Scientist: The target is a DUF1330 domain-containing protein: MVAFSPDALSAFLDADDTSAIVMLNLIRFEPDAGRERYHRYLRMAEPILARFGAGIVFSGDGLPVLTSGQAQAWDAVTLVQYPNRAAFKHMIADAEYQRAFEVGRSAITDIVLQPFNGISL

The starting design is an 88-residue minibinder: NKKMTKQELLDEALEKVKELGDEFLKEVEKIGLEAVSDKELKALVDEYGLIVEYFDDPGLARFFARMFISNAKKVIKRLKELVKEKKQ

This is the structural model for those sequences.
């Protein structure tokens, strides 16, 4: 099921924090051509992200998971950098993005969407 | 910067869902929502992606309404369970 947590989303979007973030997308594909539709969605989304100052910094197909336990393999990862949280908010409100996301949603059975602050090493 | 109460936002969100999901609404009418409280309805719509807190922005309203509609089969199943539990 693809849905946001209302409390987590509002805490994220409404915070008084303008720092850049990287959004982790972990994806499990629909069996019927899900990989192809997800890649098509990424190609559609890339120029749209650029309009908001955002960009895909990495996208990859999953290899078999190496850890044991309850962890499950993911079919894909996509890391998107946003200059701030408002860019993400404005992107999901954008009509052109929403047309691309219809393709992406059709390709996805499971998703983790988690923002990360960068650290300096 | 919220201008509306949560109930007002929920009412607006359900109107948006009506605009987007006639077939879904026909199924809901068959189930009979009169047995479902506003609190139960709010919890259900939150669970399936209708984030009403953002419905004062038309773009976000559309995004979350479409997400909710994409879950329509699961929503209908959950509503039937809630109604059945109250009649037993």
């Amino acid at each position: 099921m693809v849905a946001f947590s209302p409390d987590a989303l509002s805490a994220f979007l409404d915070a008084d924090d303008t720092s850049a973030i990287v959004m982790l997308n972990l994806i499990r594909f629909e069996p019927d051509a899900g990989r192809e539709r997800y890649h098509r969605y990424l190609r559609m989304a890339e120029p749209i992200l650029a309009r908001f100052g955002a960009g895909i910094v990495f996208s990859g197909d999953g290899l078999p998971v190496l850890t044991s336990g309850q962890a499950q393999a993911w079919d894909a990862v996509t890391l998107v950098q946003y200059p701030n949280r408002a860019a993400f908010k404005h992107m999901i409100a954008d009509a052109e993005y929403q047309r691309a996301f219809e393709v992406g949603r059709s390709a996805i059975t499971d998703i983790v969407l988690q923002p990360f602050n960068g650290i300096s090493l | 910067n919220k201008k509306m109460t949560k109930q007002e936002l929920l009412d607006e969100a359900l109107e948006k869902v009506k605009e987007l999901g006639d077939e879904f609404l026909k199924e809901v009418e068959k189930i009979g929502l009169e047995a479902v409280s506003d609190k139960e309805l709010k919890a259900l719509v939150d669970e399936y992606g209708l984030i009403v807190e953002y419905f004062d922005d038309p773009g976000l309203a559309r995004f979350f309404a479409r997400m909710f509609i994409s879950n329509a089969k699961k929503v209908i199943k959950r509503l039937k369970e809630l109604v059945k539990e109250k009649k037993q």

Where do they meet?

Colleague: Binder helices 2 and 3 cover the target's N-terminal stretch, M1 to D14, and a helical surface from K89 to R105. Binder L60, F63, F64 and M67 form a hydrophobic face against target residues including V2, F4, L9, I92 and F101. Every structure and binding outcome here is computed, not measured. Each variant is compared with the parent sequence, meaning the best design so far.

Scientist: L60→W + F63→Y: keep or toss, on predicted binding?

Colleague: Toss; predicted binding worsens sharply. In helix 3, binder L60 rests on target K89, I92 and A93, while binder F63 sits among target F4, I92, Q98 and F101. The variant has no reliable pose. A bulky indole or a buried hydroxyl may fit poorly here.

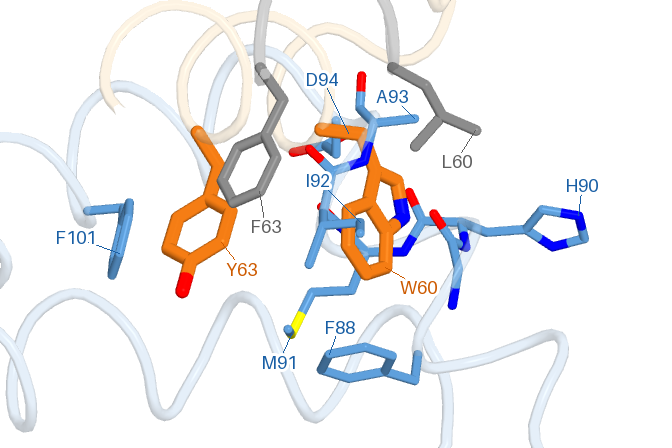
L60→W + F63→Y overlaid on the parent's pose near target K89, I92 and F101, with old side chains gray, new ones orange and target residues blue. Dashes in these pictures mark polar contacts in a single prediction; the text follows the consensus of the predictions, so the two can differ.

Scientist: Briefly: L60→W + R66→H and modelled binding?

Colleague: Impairs it badly, the prediction says. Binder R66 only grazes target E102 and R105. No dependable complex emerges, and the recurring tryptophan is a suspect, though it again has company.

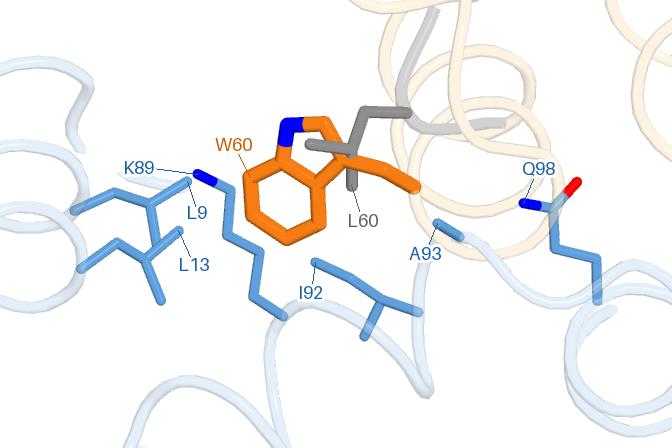
L60→W overlaid on the parent's pose beside target K89, I92 and A93.

Scientist: Is E47→F + R62→K + F64→L expected to bind less well than the parent sequence?

Colleague: Yes, much weaker binding is predicted. Binder E47 and R62 hardly reach the target, whereas F64 lies against target F4 and L9. The variant cannot be placed with confidence, so contacts don't reveal which mutation matters.

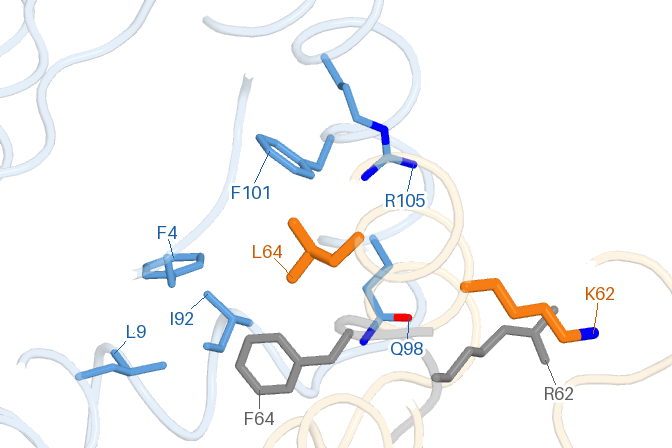
F64→L and R62→K superimposed on the parent's pose, with target F4, L9 and Q98.

Scientist: Would Y54→T + M67→V + K74→V be a stronger or a weaker candidate?

Colleague: Far weaker, by prediction, with no clear pose. Binder Y54 contacts target L9, S10, L13 and K89 and hydrogen-bonds to D14. Binder M67 covers target V2 to F4, and binder K74 brushes target M1. Short, branched replacements may lose that reach and also suit helices less well.

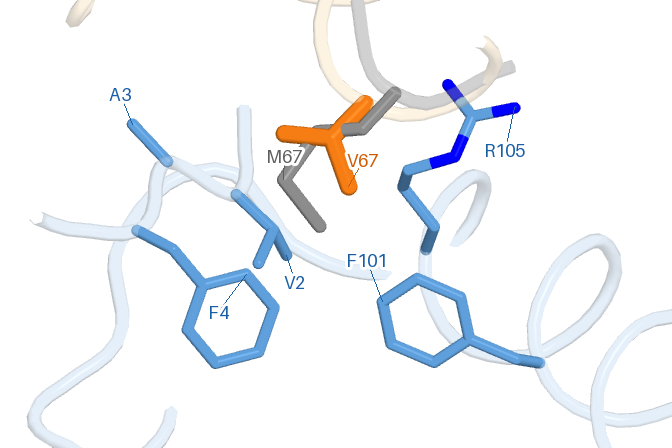
M67→V beside target V2, A3 and F4.

Scientist: What happens to predicted affinity with L60→V + F63→Y + N71→R?

Colleague: Predicted affinity falls steeply. This shortens binder L60, adds a hydroxyl to F63, and puts a long, charged side chain where N71 meets target M1. Without a trustworthy pose, the cause stays open.

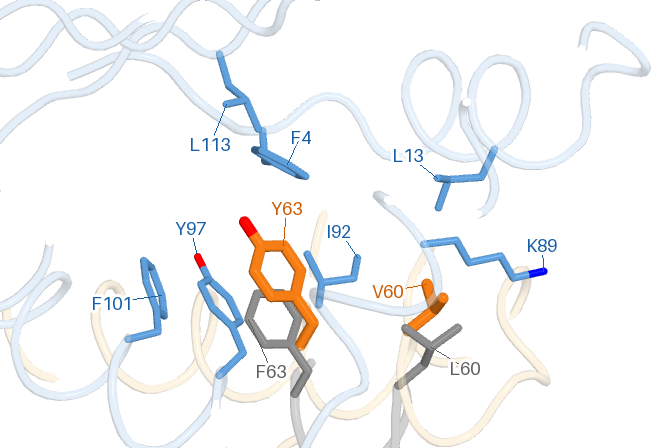
F63→Y and L60→V among target F4, K89, I92 and F101.

Scientist: Would D46→F + D57→G + N71→D outcompete the parent sequence?

Colleague: No, it is predicted to lose heavily. Binder D46 in helix 2 leans on target P6, and the binder's loop residue D57 skims target A93. The mutations add a ring, loosen that loop and put a charge where binder N71 touches target M1. The resulting placement is uncertain.

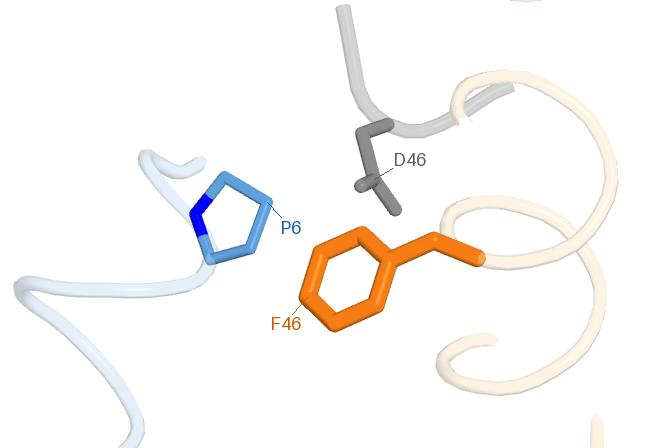
D46→F overlaid on the parent's pose next to target P6.

Scientist: L60→P + R66→W: keep or toss?

Colleague: Toss; computed binding is far worse, with no settled pose. Proline lacks the backbone NH and may distort helix 3 where binder L60 meets target I92, although the large ring at the peripheral position 66 could contribute.

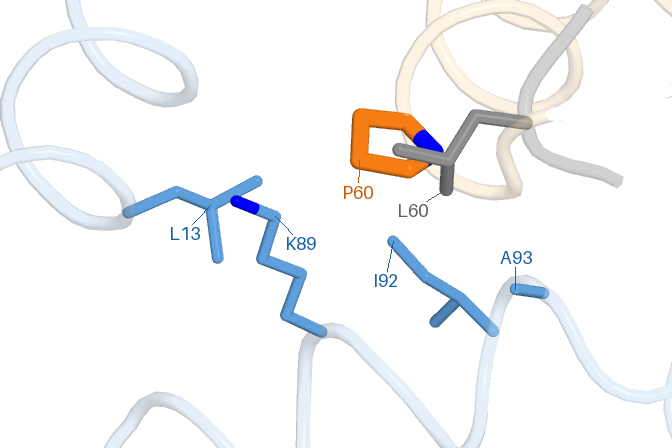
L60→P facing target K89, I92 and A93.

Scientist: Briefly: I51→Y + G59→K + L60→F?

Colleague: Greatly impairs predicted binding. Binder I51 touches target P6, and the backbone of binder G59 hydrogen-bonds to target Q98. All three mutations add bulk at contact points, so crowding is plausible, but there is no reliable structure to show it.

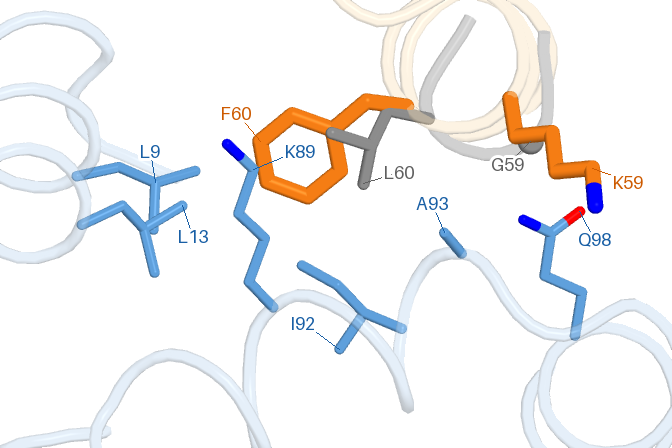
L60→F and G59→K near target I92, A93 and Q98.

Scientist: Is E47→N + F63→V + F64→S expected to bind less well than the parent sequence?

Colleague: No; much better binding is predicted, and this becomes the parent sequence. Binder E47 only brushes target M1 and A3, but N47 hydrogen-bonds to the backbone of target V2, a job an amide suits. Binder V63 keeps target F4, I92 and Q98 but loses F101, and binder S64 makes no lasting contact.

The pose also shifts. Binder K39 forms a salt bridge with target D110, and binder E40 and A43 meet target M1, while binder Y48, I51 and Y54 let go of target M1, P6 and L9, respectively. The new seating may outweigh the lost aromatic packing, but no single mutation can be credited.

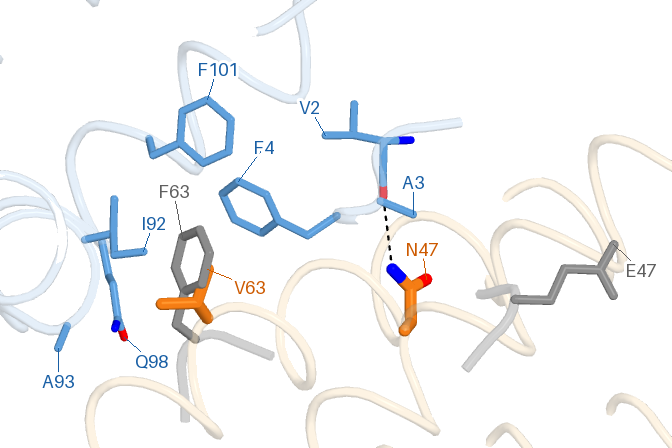
F63→V and E47→N with target V2, F4, I92 and Q98.

Scientist: Is V63→F + M67→L a stronger or a weaker candidate?

Colleague: Stronger, it seems from the prediction, so both mutations carry forward. Binder F63 regains target F101. Binder position 67 keeps target V2 and trades F4 for F101 and R105, while binder S70 gains a hydrogen bond to R105. Fuller hydrophobic cover of target F101 may explain the gain.

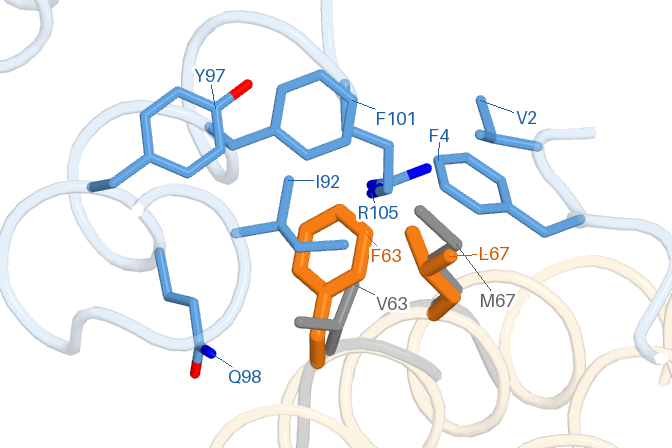
V63→F + M67→L against target V2, F4, F101 and R105.

Scientist: What happens to modelled affinity when L67→M + N71→Q is introduced?

Colleague: Modelled affinity drops a long way. In the parent sequence, binder N71 now touches target M1 and hydrogen-bonds to the V2 backbone. Glutamine, one carbon longer, loses that bond and scarcely reaches M1. Binder M67 and N47 both lose target V2, and binder A43 and V75 lose M1, suggesting that the hold on the target's N-terminus slips.

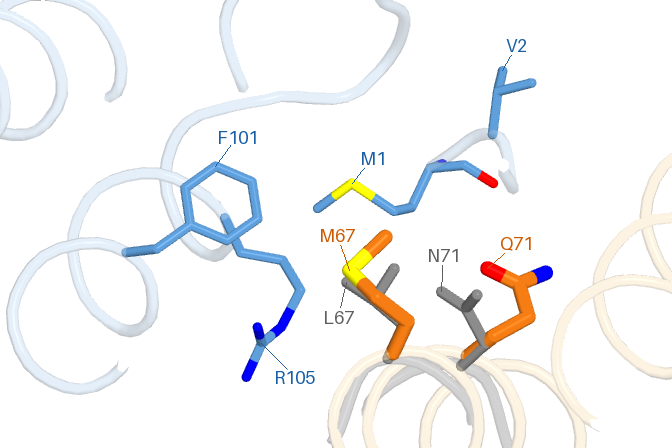
L67→M + N71→Q beside target M1, V2, F101 and R105.

Scientist: Would K6→P + I31→E + N71→Q outcompete the parent sequence?

Colleague: No, it is expected to lose by a wide margin. Binder Q71 again misses the target's V2 backbone, and binder E40 and V75 release target M1, though binder N47 picks up target A3. That points toward amide reach, but the two helix 1 mutations, with little target contact to lose, could disturb the fold.

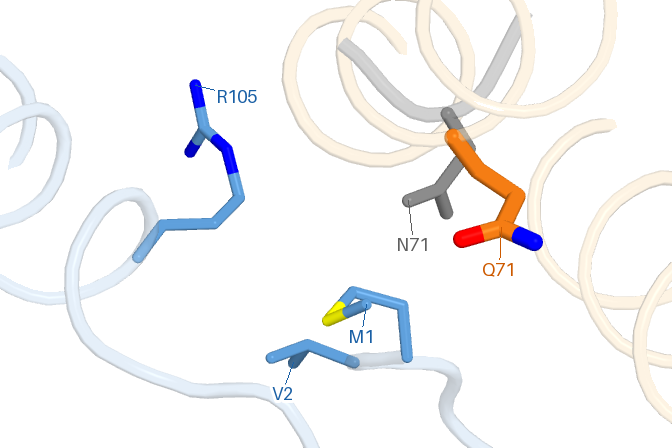
N71→Q near target M1, V2 and R105.

Scientist: A43→M + R62→K + N71→M: keep or toss?

Colleague: Toss; predicted binding worsens. Binder M43 extends from target M1 to V2 and A3, binder N47 gains target A3 and a bond to the F4 backbone, and binder Y54 regains target L9. However, binder K62 and M71 give up hydrogen bonds to target Q98 and V2, and binder E40 and V75 leave target M1. The additions apparently don't repay those losses.

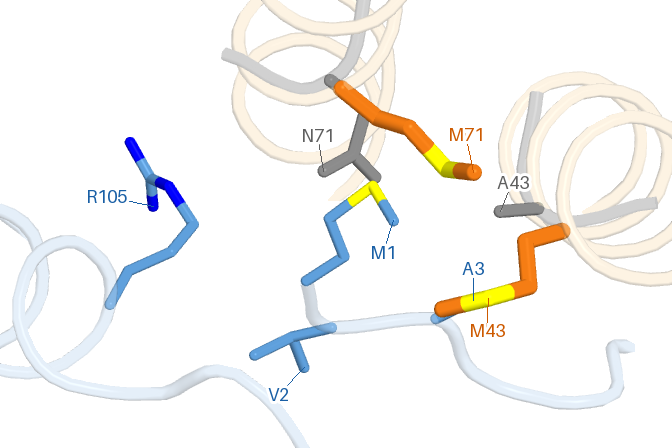
A43→M and N71→M around target M1, V2 and A3.

Scientist: Briefly: A43→L + L50→F + R62→N?

Colleague: Severely impairs computed binding. Binder L50 nestles against target F4, P6 and L9, whereas F50 retains only L9, perhaps because a rigid ring fits poorly. Binder L43 adds target A3 and binder N62 still bonds to target Q98, but the salt bridge from binder R66 to target E102 disappears.

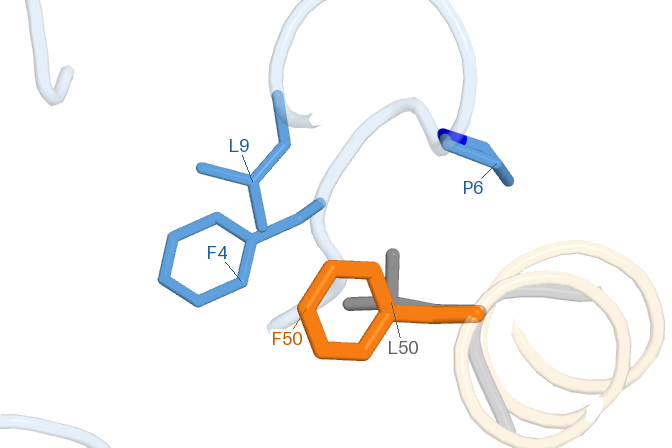
L50→F beside target F4, P6 and L9.

Scientist: Is A43→L + F63→Q expected to bind less well than the parent sequence?

Colleague: Yes, far weaker binding is predicted, and no credible pose emerges. Binder position 43 grows beside target M1, while position 63 turns polar among target F4, I92 and F101. Burying an amide in those oily surroundings is probably costly.

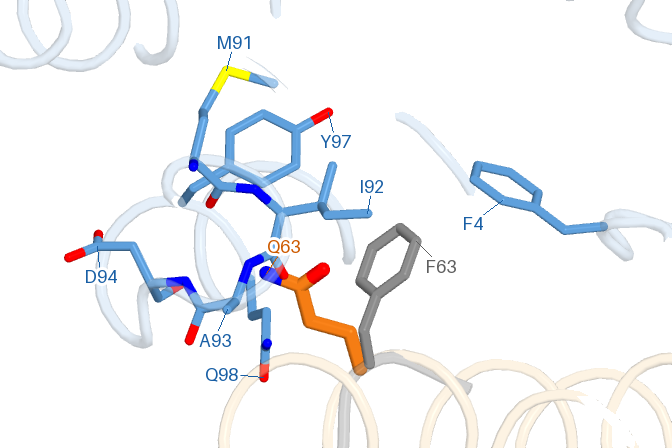
F63→Q superimposed on the parent's pose, with target F4, I92 and Q98.

Scientist: Is D57→Y + G59→V + F63→I a stronger or a weaker candidate?

Colleague: Much weaker, as modelled, and its placement is unresolved. Binder D57 only skims target K89, but valine might crowd the close approach of binder G59 to target Q98. Losing the ring at binder position 63 is a doubtful sole explanation, since valine there appears in an improved variant.

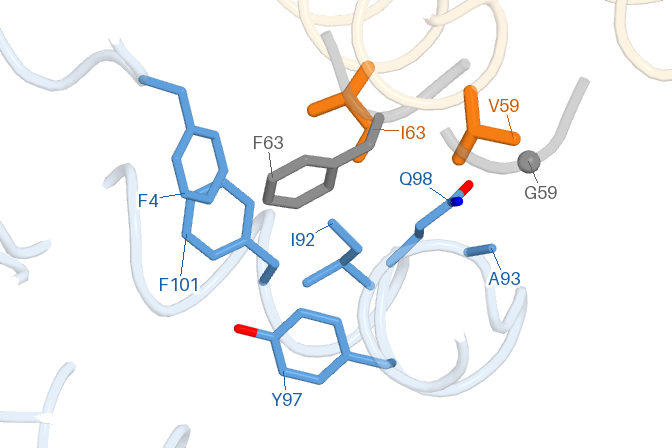
F63→I and G59→V near target I92, Q98 and F101.

Scientist: What happens to predicted affinity with S64→F + R66→M + V83→I?

Colleague: Predicted affinity rises, making this the parent sequence. Where serine has no stable contact, binder F64 lies against target F4 and L9. Binder M66 exchanges the salt bridge with target E102 for packing along Q98 and E102, and binder position 83 stays off the interface. The added nonpolar contact may outweigh binder A43 leaving target M1 and binder N47 losing its bond to target V2.

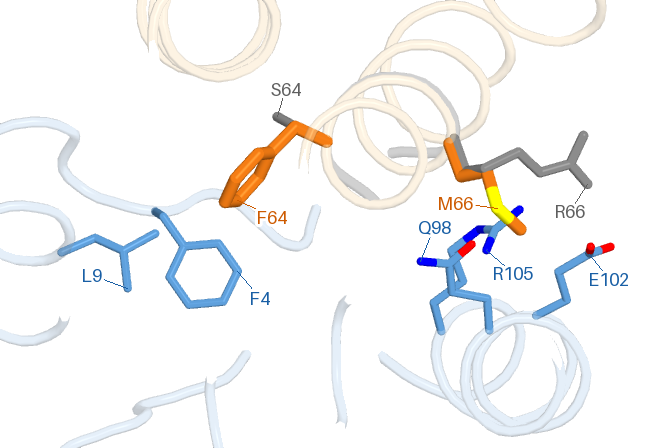
R66→M and S64→F with target F4, L9, Q98 and E102.

Scientist: Would L67→M + N71→V outcompete the parent sequence?

Colleague: No, the prediction is that it loses. Binder M67 keeps leucine's partners, target V2, F4 and F101. Binder V71 still touches target M1 but has no amide for the V2 backbone, which seems the likelier cost. Binder K39 gains target M1 as binder E40 and V75 lose it.

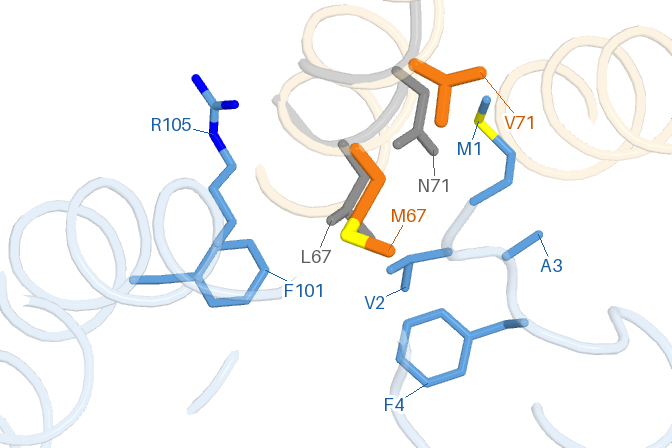
L67→M + N71→V against target M1, V2, F4 and F101.

Scientist: D46→M + R62→F + M66→Y: keep or toss?

Colleague: Toss; modelled binding worsens greatly. Binder D46 rests on target P6, binder R62 bonds to target Q98, and binder M66 lies along target Q98 and E102. Phenylalanine cannot make arginine's hydrogen bond, and two new rings may crowd this polar edge, though no firm pose confirms that.

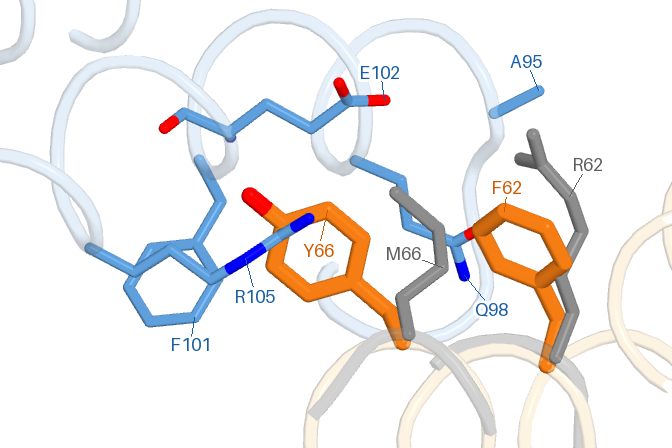
M66→Y and R62→F overlaid on the parent's pose near target Q98, E102 and R105.

Scientist: Which design comes out best overall?

Colleague: The one carrying E47→N + R66→M + M67→L + V83→I, with F63 and F64 both restored: NKKMTKQELLDEALEKVKELGDEFLKEVEKIGLEAVSDKELKALVDNYGLIVEYFDDPGLARFFAMLFISNAKKVIKRLKELIKEKKQ

It is predicted to bind far better than the starting design, and its interface is modelled with confidence.

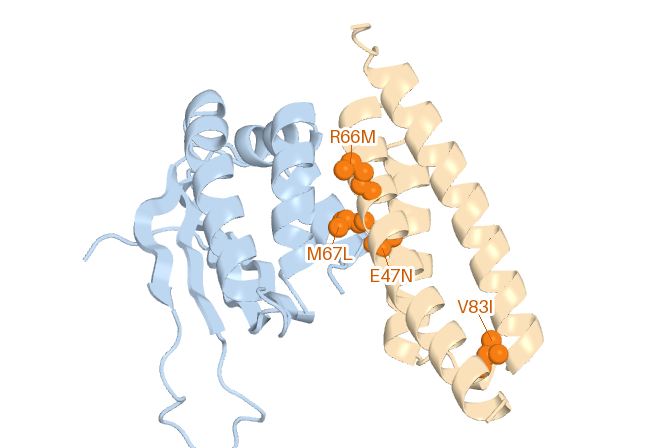
The whole final complex, with the target pale blue, the binder pale orange and side chains that differ from the start as orange spheres.

Scientist: So what does this target want from a binder?

Colleague: The predictions favor a hydrophobic centre on helix 3: leucine at 60 against target K89 and I92, phenylalanines at 63 and 64 over target F4, L9, I92 and F101, and leucine at 67 against target V2, F4 and F101. Binder L50 covers target P6 and L9, and binder M66 lines target Q98 and E102.

Around that centre, they favor polar groups with suitable reach. Binder N71 bonds to the target's V2 backbone, binder R62 and the G59 backbone bond to target Q98, and binder S70 and K74 pair with target R105 and E30.

They disfavor variants that replace binder L60, R62 or N71, enlarge G59 or L50, or add a polar group at 63. Those mutations always come with others, so each warning is an inference. Extra bulk alone is no dependable route: the largest predicted step forward comes with smaller side chains and a shifted pose, and further gains follow as the rings return.